# Shaping a minibinder for the molybdopterin synthase sulfur carrier subunit

A phenylalanine offers its aromatic ring from a strand of the target, the molybdopterin synthase sulfur carrier subunit from Bacillales. The same site includes other nonpolar strand residues, a loop with two glutamates and a tail with two prolines. The binder is a helical protein of 81 residues. Nothing here is measured; every structure and outcome is a prediction.

Target sequence: MITLLFFASLKEAVGNGQMSIAYEPITIEQLKRQIEVKYGVNLQNVMVAVNEEYAQENQRLQPGDVIAFIPPVSGG

Starting design: EEEEEEEEEEEEEEKEIVRAYLRLIRRLARKIARKIRRGDSDRELIRKDIELLLLLIVHLLREIRENPEMQEAFIEAIAAQ

Predicted starting complex, target first:
């Protein structure tokens, strides 16, 4: 299982600040695309933390990961 | 009584929002400090961790800016350290 956390405006856009999904052997980049399609959001400039550390786009998920999505501070 | 119950539910939700931010902020800050102290981590990745930390702090401040219950929850969490 993978835990997803959505902060700030993403919590509102997704409709939930936390959810669990089944583990898949995919990268952070691939996970972002799945979420973008499912919820109609843009994660291009969204920072990702995995297990309380900055995560690179090419980093692969592992079972039990907690993945936080933090949007940029927008000017408007 | 319905107004009172709804108010209590909002207070708990607001406290959970503050706690979620602070939990990630605290744990991220601890990991950053550990990486700096050890000196064996990539400096670019440490800088990204710091950017993430600062971003979370800004979002938290925006969340609590005009919400007294969130302000109180934030202060209590800080004081408990």

Substitutions are always in the binder, and each round is built on and compared with the best design so far.

## Round 1

Q: What do Y21A and E51Q do to binding?

A: They are predicted to impair it severely. On helix 1, the binder's Tyr21 rests against the target's Phe7 and hydrogen-bonds to the backbone of its Ala8. Alanine has neither ring nor hydroxyl. E51Q removes a charge on helix 2, beside the target's Met47. The variant cannot be placed reliably, and the missing tyrosine is the likelier cause.

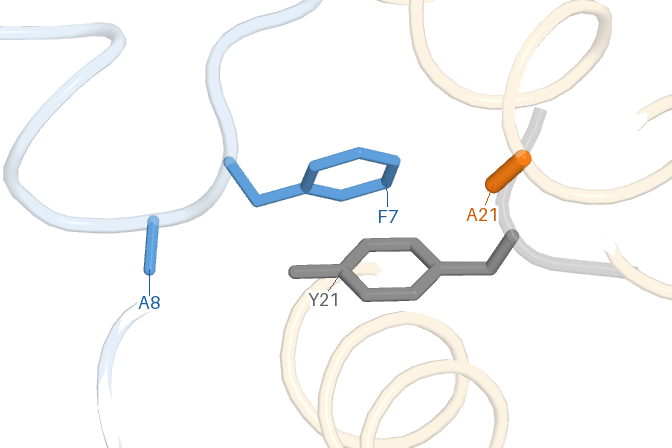
Y21A beside the target's Phe7 and Ala8, with the old side chain gray, the new one orange and target residues blue. Dashes in these pictures mark polar contacts in a single prediction; only those that persist from model to model count as bonds in the text.

## Round 2

Q: Is it true that I17P and K31R leave binding unaffected?

A: No, predicted binding drops. The binder's Lys31 forms salt bridges with the target's Glu52 and Glu53 and hydrogen-bonds to its Asn51 backbone. Arginine still lies against both glutamates, but of those three bonds keeps only the Glu53 bridge. Proline at 17 grazes the target's Lys11, as isoleucine does, though it may also strain helix 1.

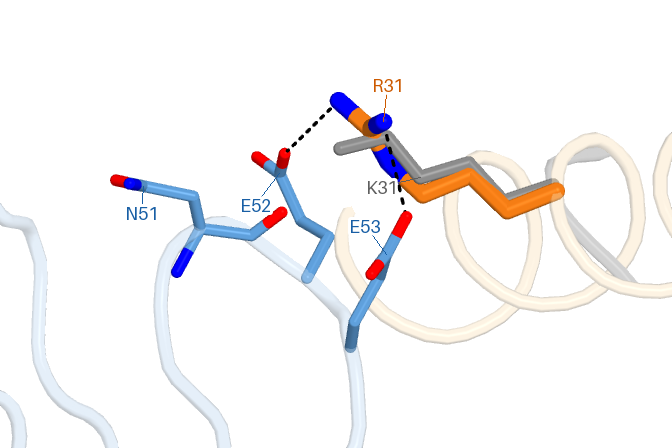
K31R with the target's Asn51, Glu52 and Glu53.

## Round 3

Q: Is binding diminished in the variant with E51Q and L52A?

A: Yes, greatly, according to the prediction. The binder's Leu52, on helix 2, sits on the target's nonpolar Met47, Ala49 and Ile70. Alanine probably leaves a gap there, and no dependable bound arrangement emerges. Removing the charge of the binder's Glu51 may contribute too.

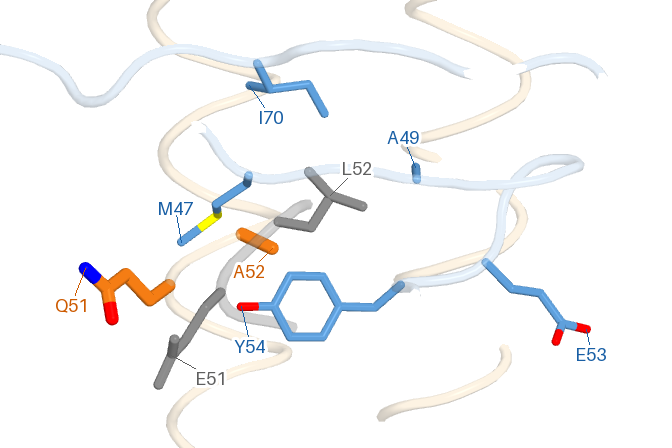
L52A and E51Q with the target's Met47, Ala49 and Ile70.

## Round 4

Q: After Y21A and L55N, does binding go down?

A: Yes, modelled binding falls steeply. The binder's Leu55 spans the target's Met47, Ile70, Pro72 and Val73, a greasy surface that should suit polar asparagine poorly. The binder also loses its Tyr21 ring, so the failure to find a convincing fit cannot be assigned to either change.

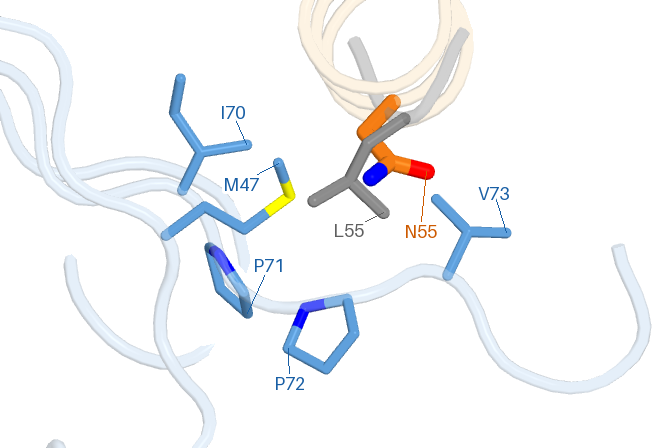
L55N with the target's Met47, Ile70, Pro72 and Val73.

## Round 5

Q: Is the variant with A20E and Y21F expected to keep, gain or lose binding?

A: It is expected to lose a great deal. Phenylalanine retains the ring but lacks the hydroxyl that bonds to the target's Ala8 backbone. Glutamate brings a negative charge where the binder's Ala20 just brushes the target's Phe7. Either could matter, and the complex is too uncertain to show which.

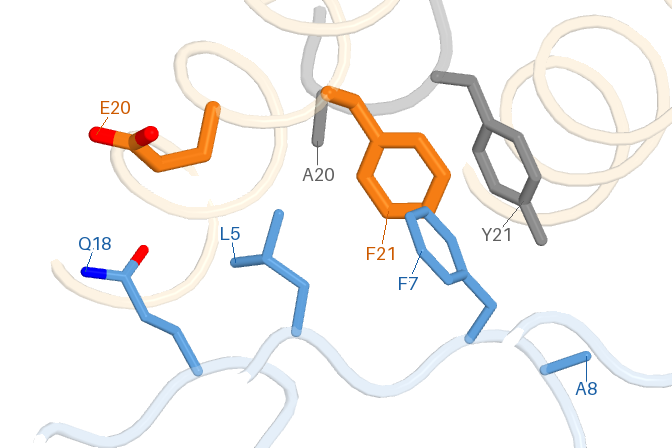
Y21F and A20E with the target's Phe7, Ala8 and Gln18.

## Round 6

Q: Would R27W and R62M hurt how the binder sticks?

A: Yes, they are predicted to hurt badly. The binder's Arg27 forms a salt bridge with the target's Glu52, which tryptophan cannot replace. The binder's Arg62 lightly meets Val73 and Ser74 in the target's tail. No reliable placement remains, plausibly because a charge pair gives way to a bulky ring, though both substitutions may contribute.

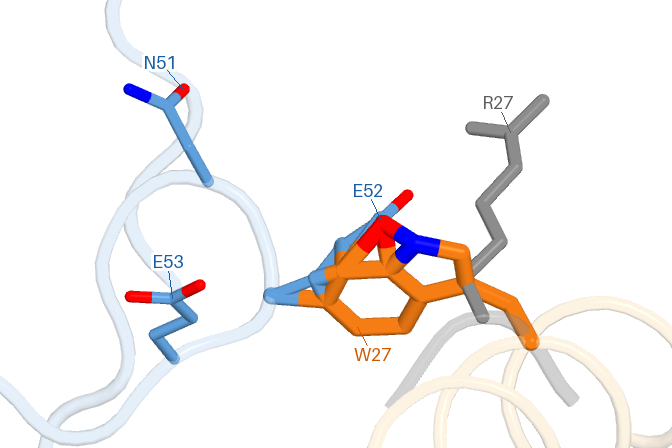
R27W with the target's Asn51, Glu52 and Glu53.

## Round 7

Q: What effect do I17S and D49S have on binding?

A: They enhance predicted binding, and both are carried forward. The binder's Asp49 hydrogen-bonds to the backbone of the target's Tyr54, whereas serine only skims that residue. At binder position 17, serine and isoleucine alike make slight contact with the target's Lys11. These contacts do not explain the gain. Removing a negative charge near the target's acidic loop may help.

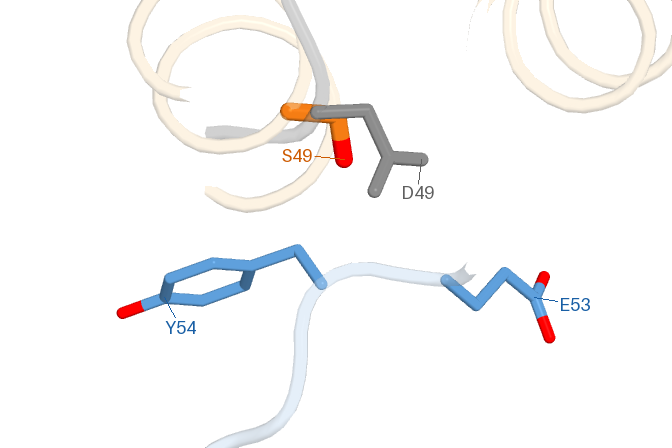
D49S with the target's Glu53 and Tyr54.

## Round 8

Q: Is it true that binding is unaffected by L24N and L52W?

A: No, computed binding drops sharply. The binder's Leu24 lies against the target's Phe7 and Glu52, and asparagine offers less nonpolar surface. The binder's Leu52 now meets the target's Tyr54 as well as Met47, Ala49 and Ile70, a space that may be too tight for tryptophan. The variant has no trustworthy bound structure to check this against.

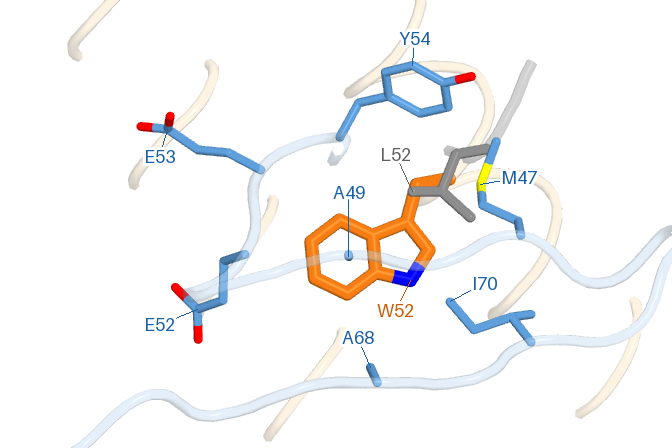
L52W with the target's Met47, Ala49, Tyr54 and Ile70.

## Round 9

Q: Is binding diminished with K48I and E51F?

A: Yes, it is predicted to weaken. Isoleucine keeps the lysine's contact with the target's Tyr54, and phenylalanine keeps the glutamate's with the target's Met47. However, the binder's Leu52 loses touch with the target's Ala49. The new side chains may shift helix 2, so added hydrophobicity need not tighten a fit.

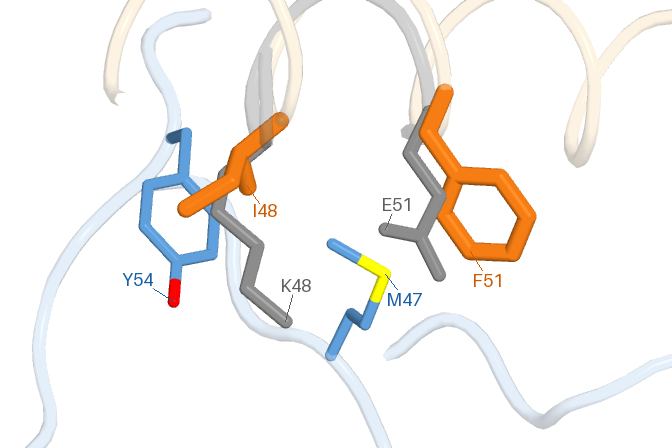
K48I and E51F with the target's Met47 and Tyr54.

## Round 10

Q: Does binding go down after S49Y and L52N?

A: Yes, predicted binding goes far down. Asparagine puts a polar amide where the binder's Leu52 covers a largely nonpolar patch, probably without good hydrogen-bond partners. Tyrosine adds bulk where the binder's Ser49 just reaches the target's Tyr54. Either change might explain why the binder finds no clear seat.

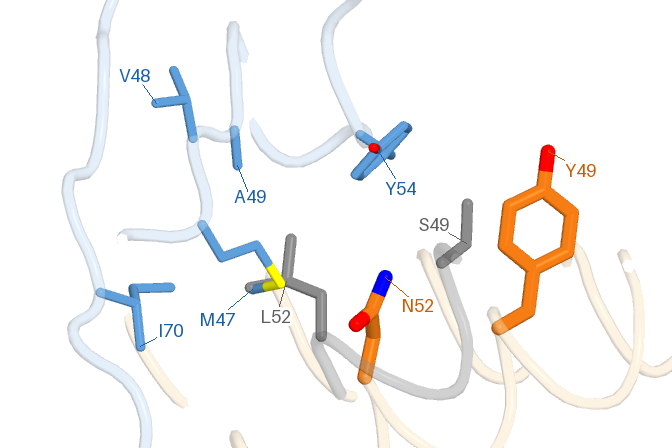
L52N and S49Y with the target's Met47, Ala49, Tyr54 and Ile70.

## Round 11

Q: Should we expect L28M and L52M to preserve, raise or lower binding?

A: Binding is expected to stay about the same, and neither is carried forward. Methionine at 52 keeps the leucine's partners and adds the target's Val48. At 28, it settles against the target's Glu52, which leucine only grazes. A flexible nonpolar chain seems an acceptable replacement, although the extra contacts bring no net benefit.

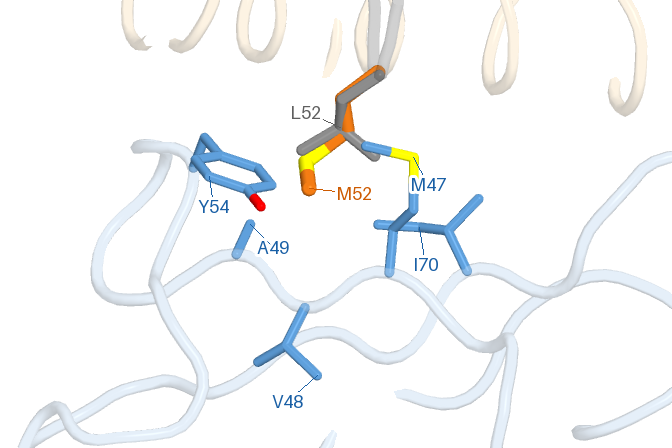
L52M with the target's Met47, Val48, Ala49, Tyr54 and Ile70.

## Round 12

Q: What do S49W and L55W do to binding?

A: They greatly impair modelled binding. One large ring replaces a small serine near the target's Tyr54, and another replaces the leucine nestled among the target's Met47, Ile70, Pro72 and Val73. Crowding along helix 2 is a reasonable inference, but the new contacts cannot be determined with confidence.

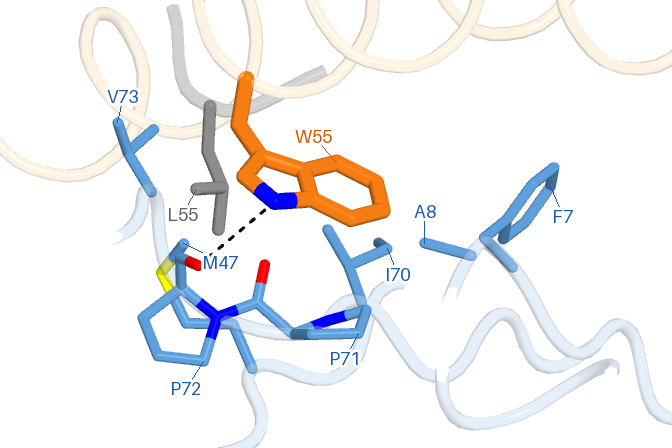
L55W with the target's Met47, Ile70, Pro72 and Val73.

## Round 13

Q: Is it true that A20R and Q71R make no difference to binding?

A: No, predicted binding rises, and both are carried forward. Where alanine hardly reaches the target's Phe7, the binder's Arg20 lies along the target's Phe7, Gly17 and Gln18. The binder's Ser17 also gains a hydrogen bond to the target's Lys11. Binder position 71, on helix 3, has no lasting target contact before or after, so the longer reach at 20 is the likelier cause, though it is not tested alone.

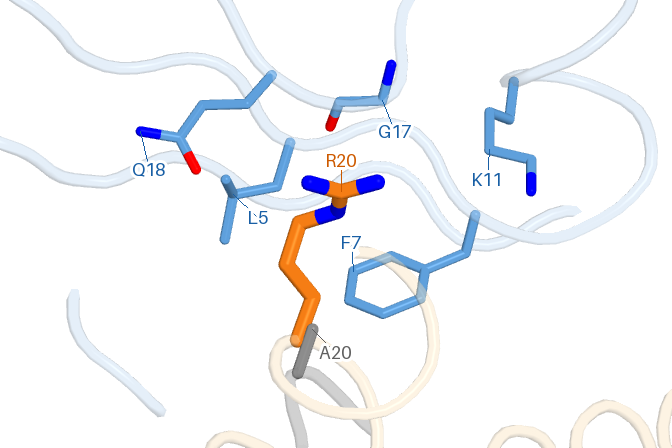
A20R with the target's Phe7, Lys11, Gly17 and Gln18.

## Round 14

Q: Is binding diminished in the variant with Y21A and H59D?

A: Yes, the predicted loss is large. The binder's His59 touches the target's Ala8, Pro71 and Val73 and hydrogen-bonds to the Pro71 backbone. Aspartate keeps only the Ala8 contact. Alanine at 21 still meets the target's Phe7 but loses the bond to Ala8, and the binder's Leu55 parts from the target's Met47. Losing both backbone bonds probably loosens the fit.

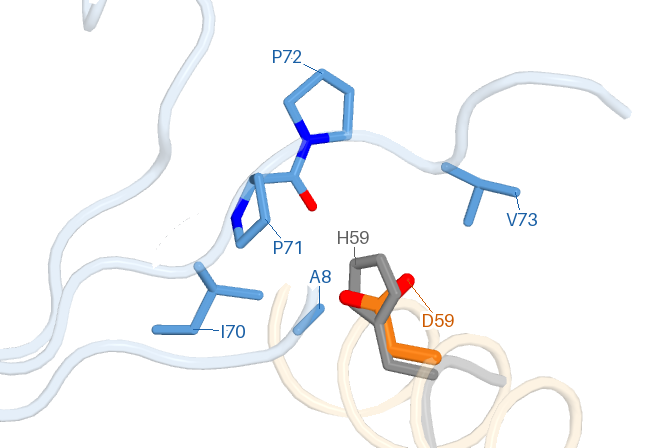
H59D with the target's Ala8, Pro71 and Val73.

## Round 15

Q: After K48E and L55F, does binding fall?

A: Yes, computed binding falls a long way. Glutamate reverses the charge of the binder's Lys48, which leans on the target's Tyr54 next to the acidic loop. Phenylalanine at 55, like tryptophan earlier, may fit poorly against the target's Ile70 and Pro72. With no credible complex, repulsion and poor shape both remain possible.

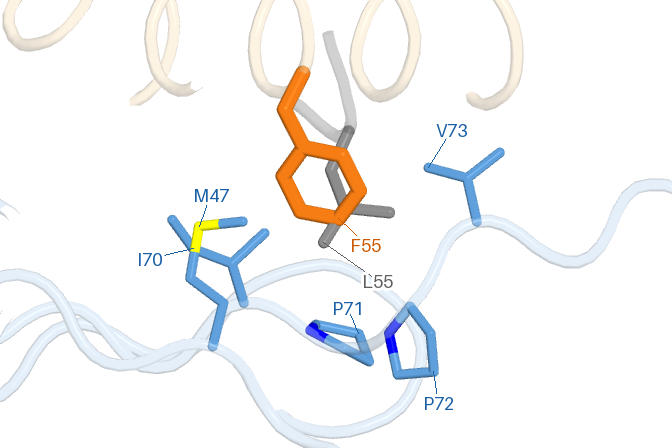
L55F with the target's Met47, Ile70, Pro72 and Val73.

## Round 16

Q: Would L28M and H59D hurt the binder's hold on the target?

A: Yes, the predicted damage is severe. Methionine at 28 again rests on the target's Glu52. Aspartate at 59 again loses the target's Pro71 and Val73, and its carboxylate cannot donate a hydrogen bond to the proline's carbonyl. Since L28M is tolerated alongside L52M in round 11, H59D is the probable cause.

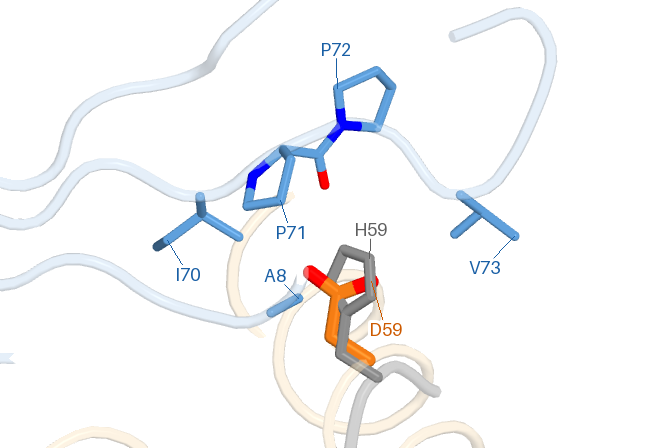
H59D with the target's Ala8, Ile70, Pro71 and Val73.

## The final design

The best design overall comes from round 13. It carries I17S, A20R, D49S and Q71R, and is predicted to bind far better than the start, with a confidently modelled interface.

Final sequence: EEEEEEEEEEEEEEKESVRRYLRLIRRLARKIARKIRRGDSDRELIRKSIELLLLLIVHLLREIRENPEMREAFIEAIAAQ

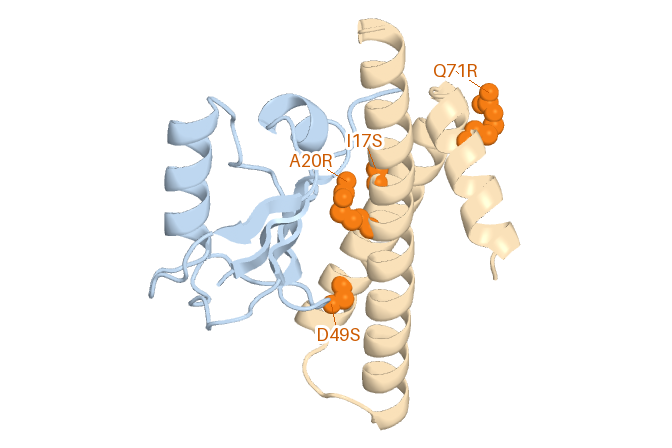
The final complex, with the target pale blue, the binder pale orange and side chains that differ from the start as orange spheres.

## What this target wants from a binder

Because substitutions come in pairs, preferences at single positions are inferences. The predictions favor medium-sized nonpolar side chains over the target's Met47 and Ile70: leucine or methionine at binder position 52, and leucine at 55. They also favor keeping the binder's Tyr21 and His59, which combine packing with hydrogen bonds to the target's backbone.

Around the target's Phe7, the favored binder has Leu24 and the long Arg20. Facing the target's Glu52 and Glu53, it keeps the positive Arg27, Lys31 and Lys35, the last never varied. Small, neutral serines suit binder positions 17 and 49.

The predictions argue against aromatic or polar replacements at binder positions 52 and 55, alanine at 52, bulky rings at 49, aspartate at 59, and giving up Tyr21 or the salt bridges to the target's Glu52.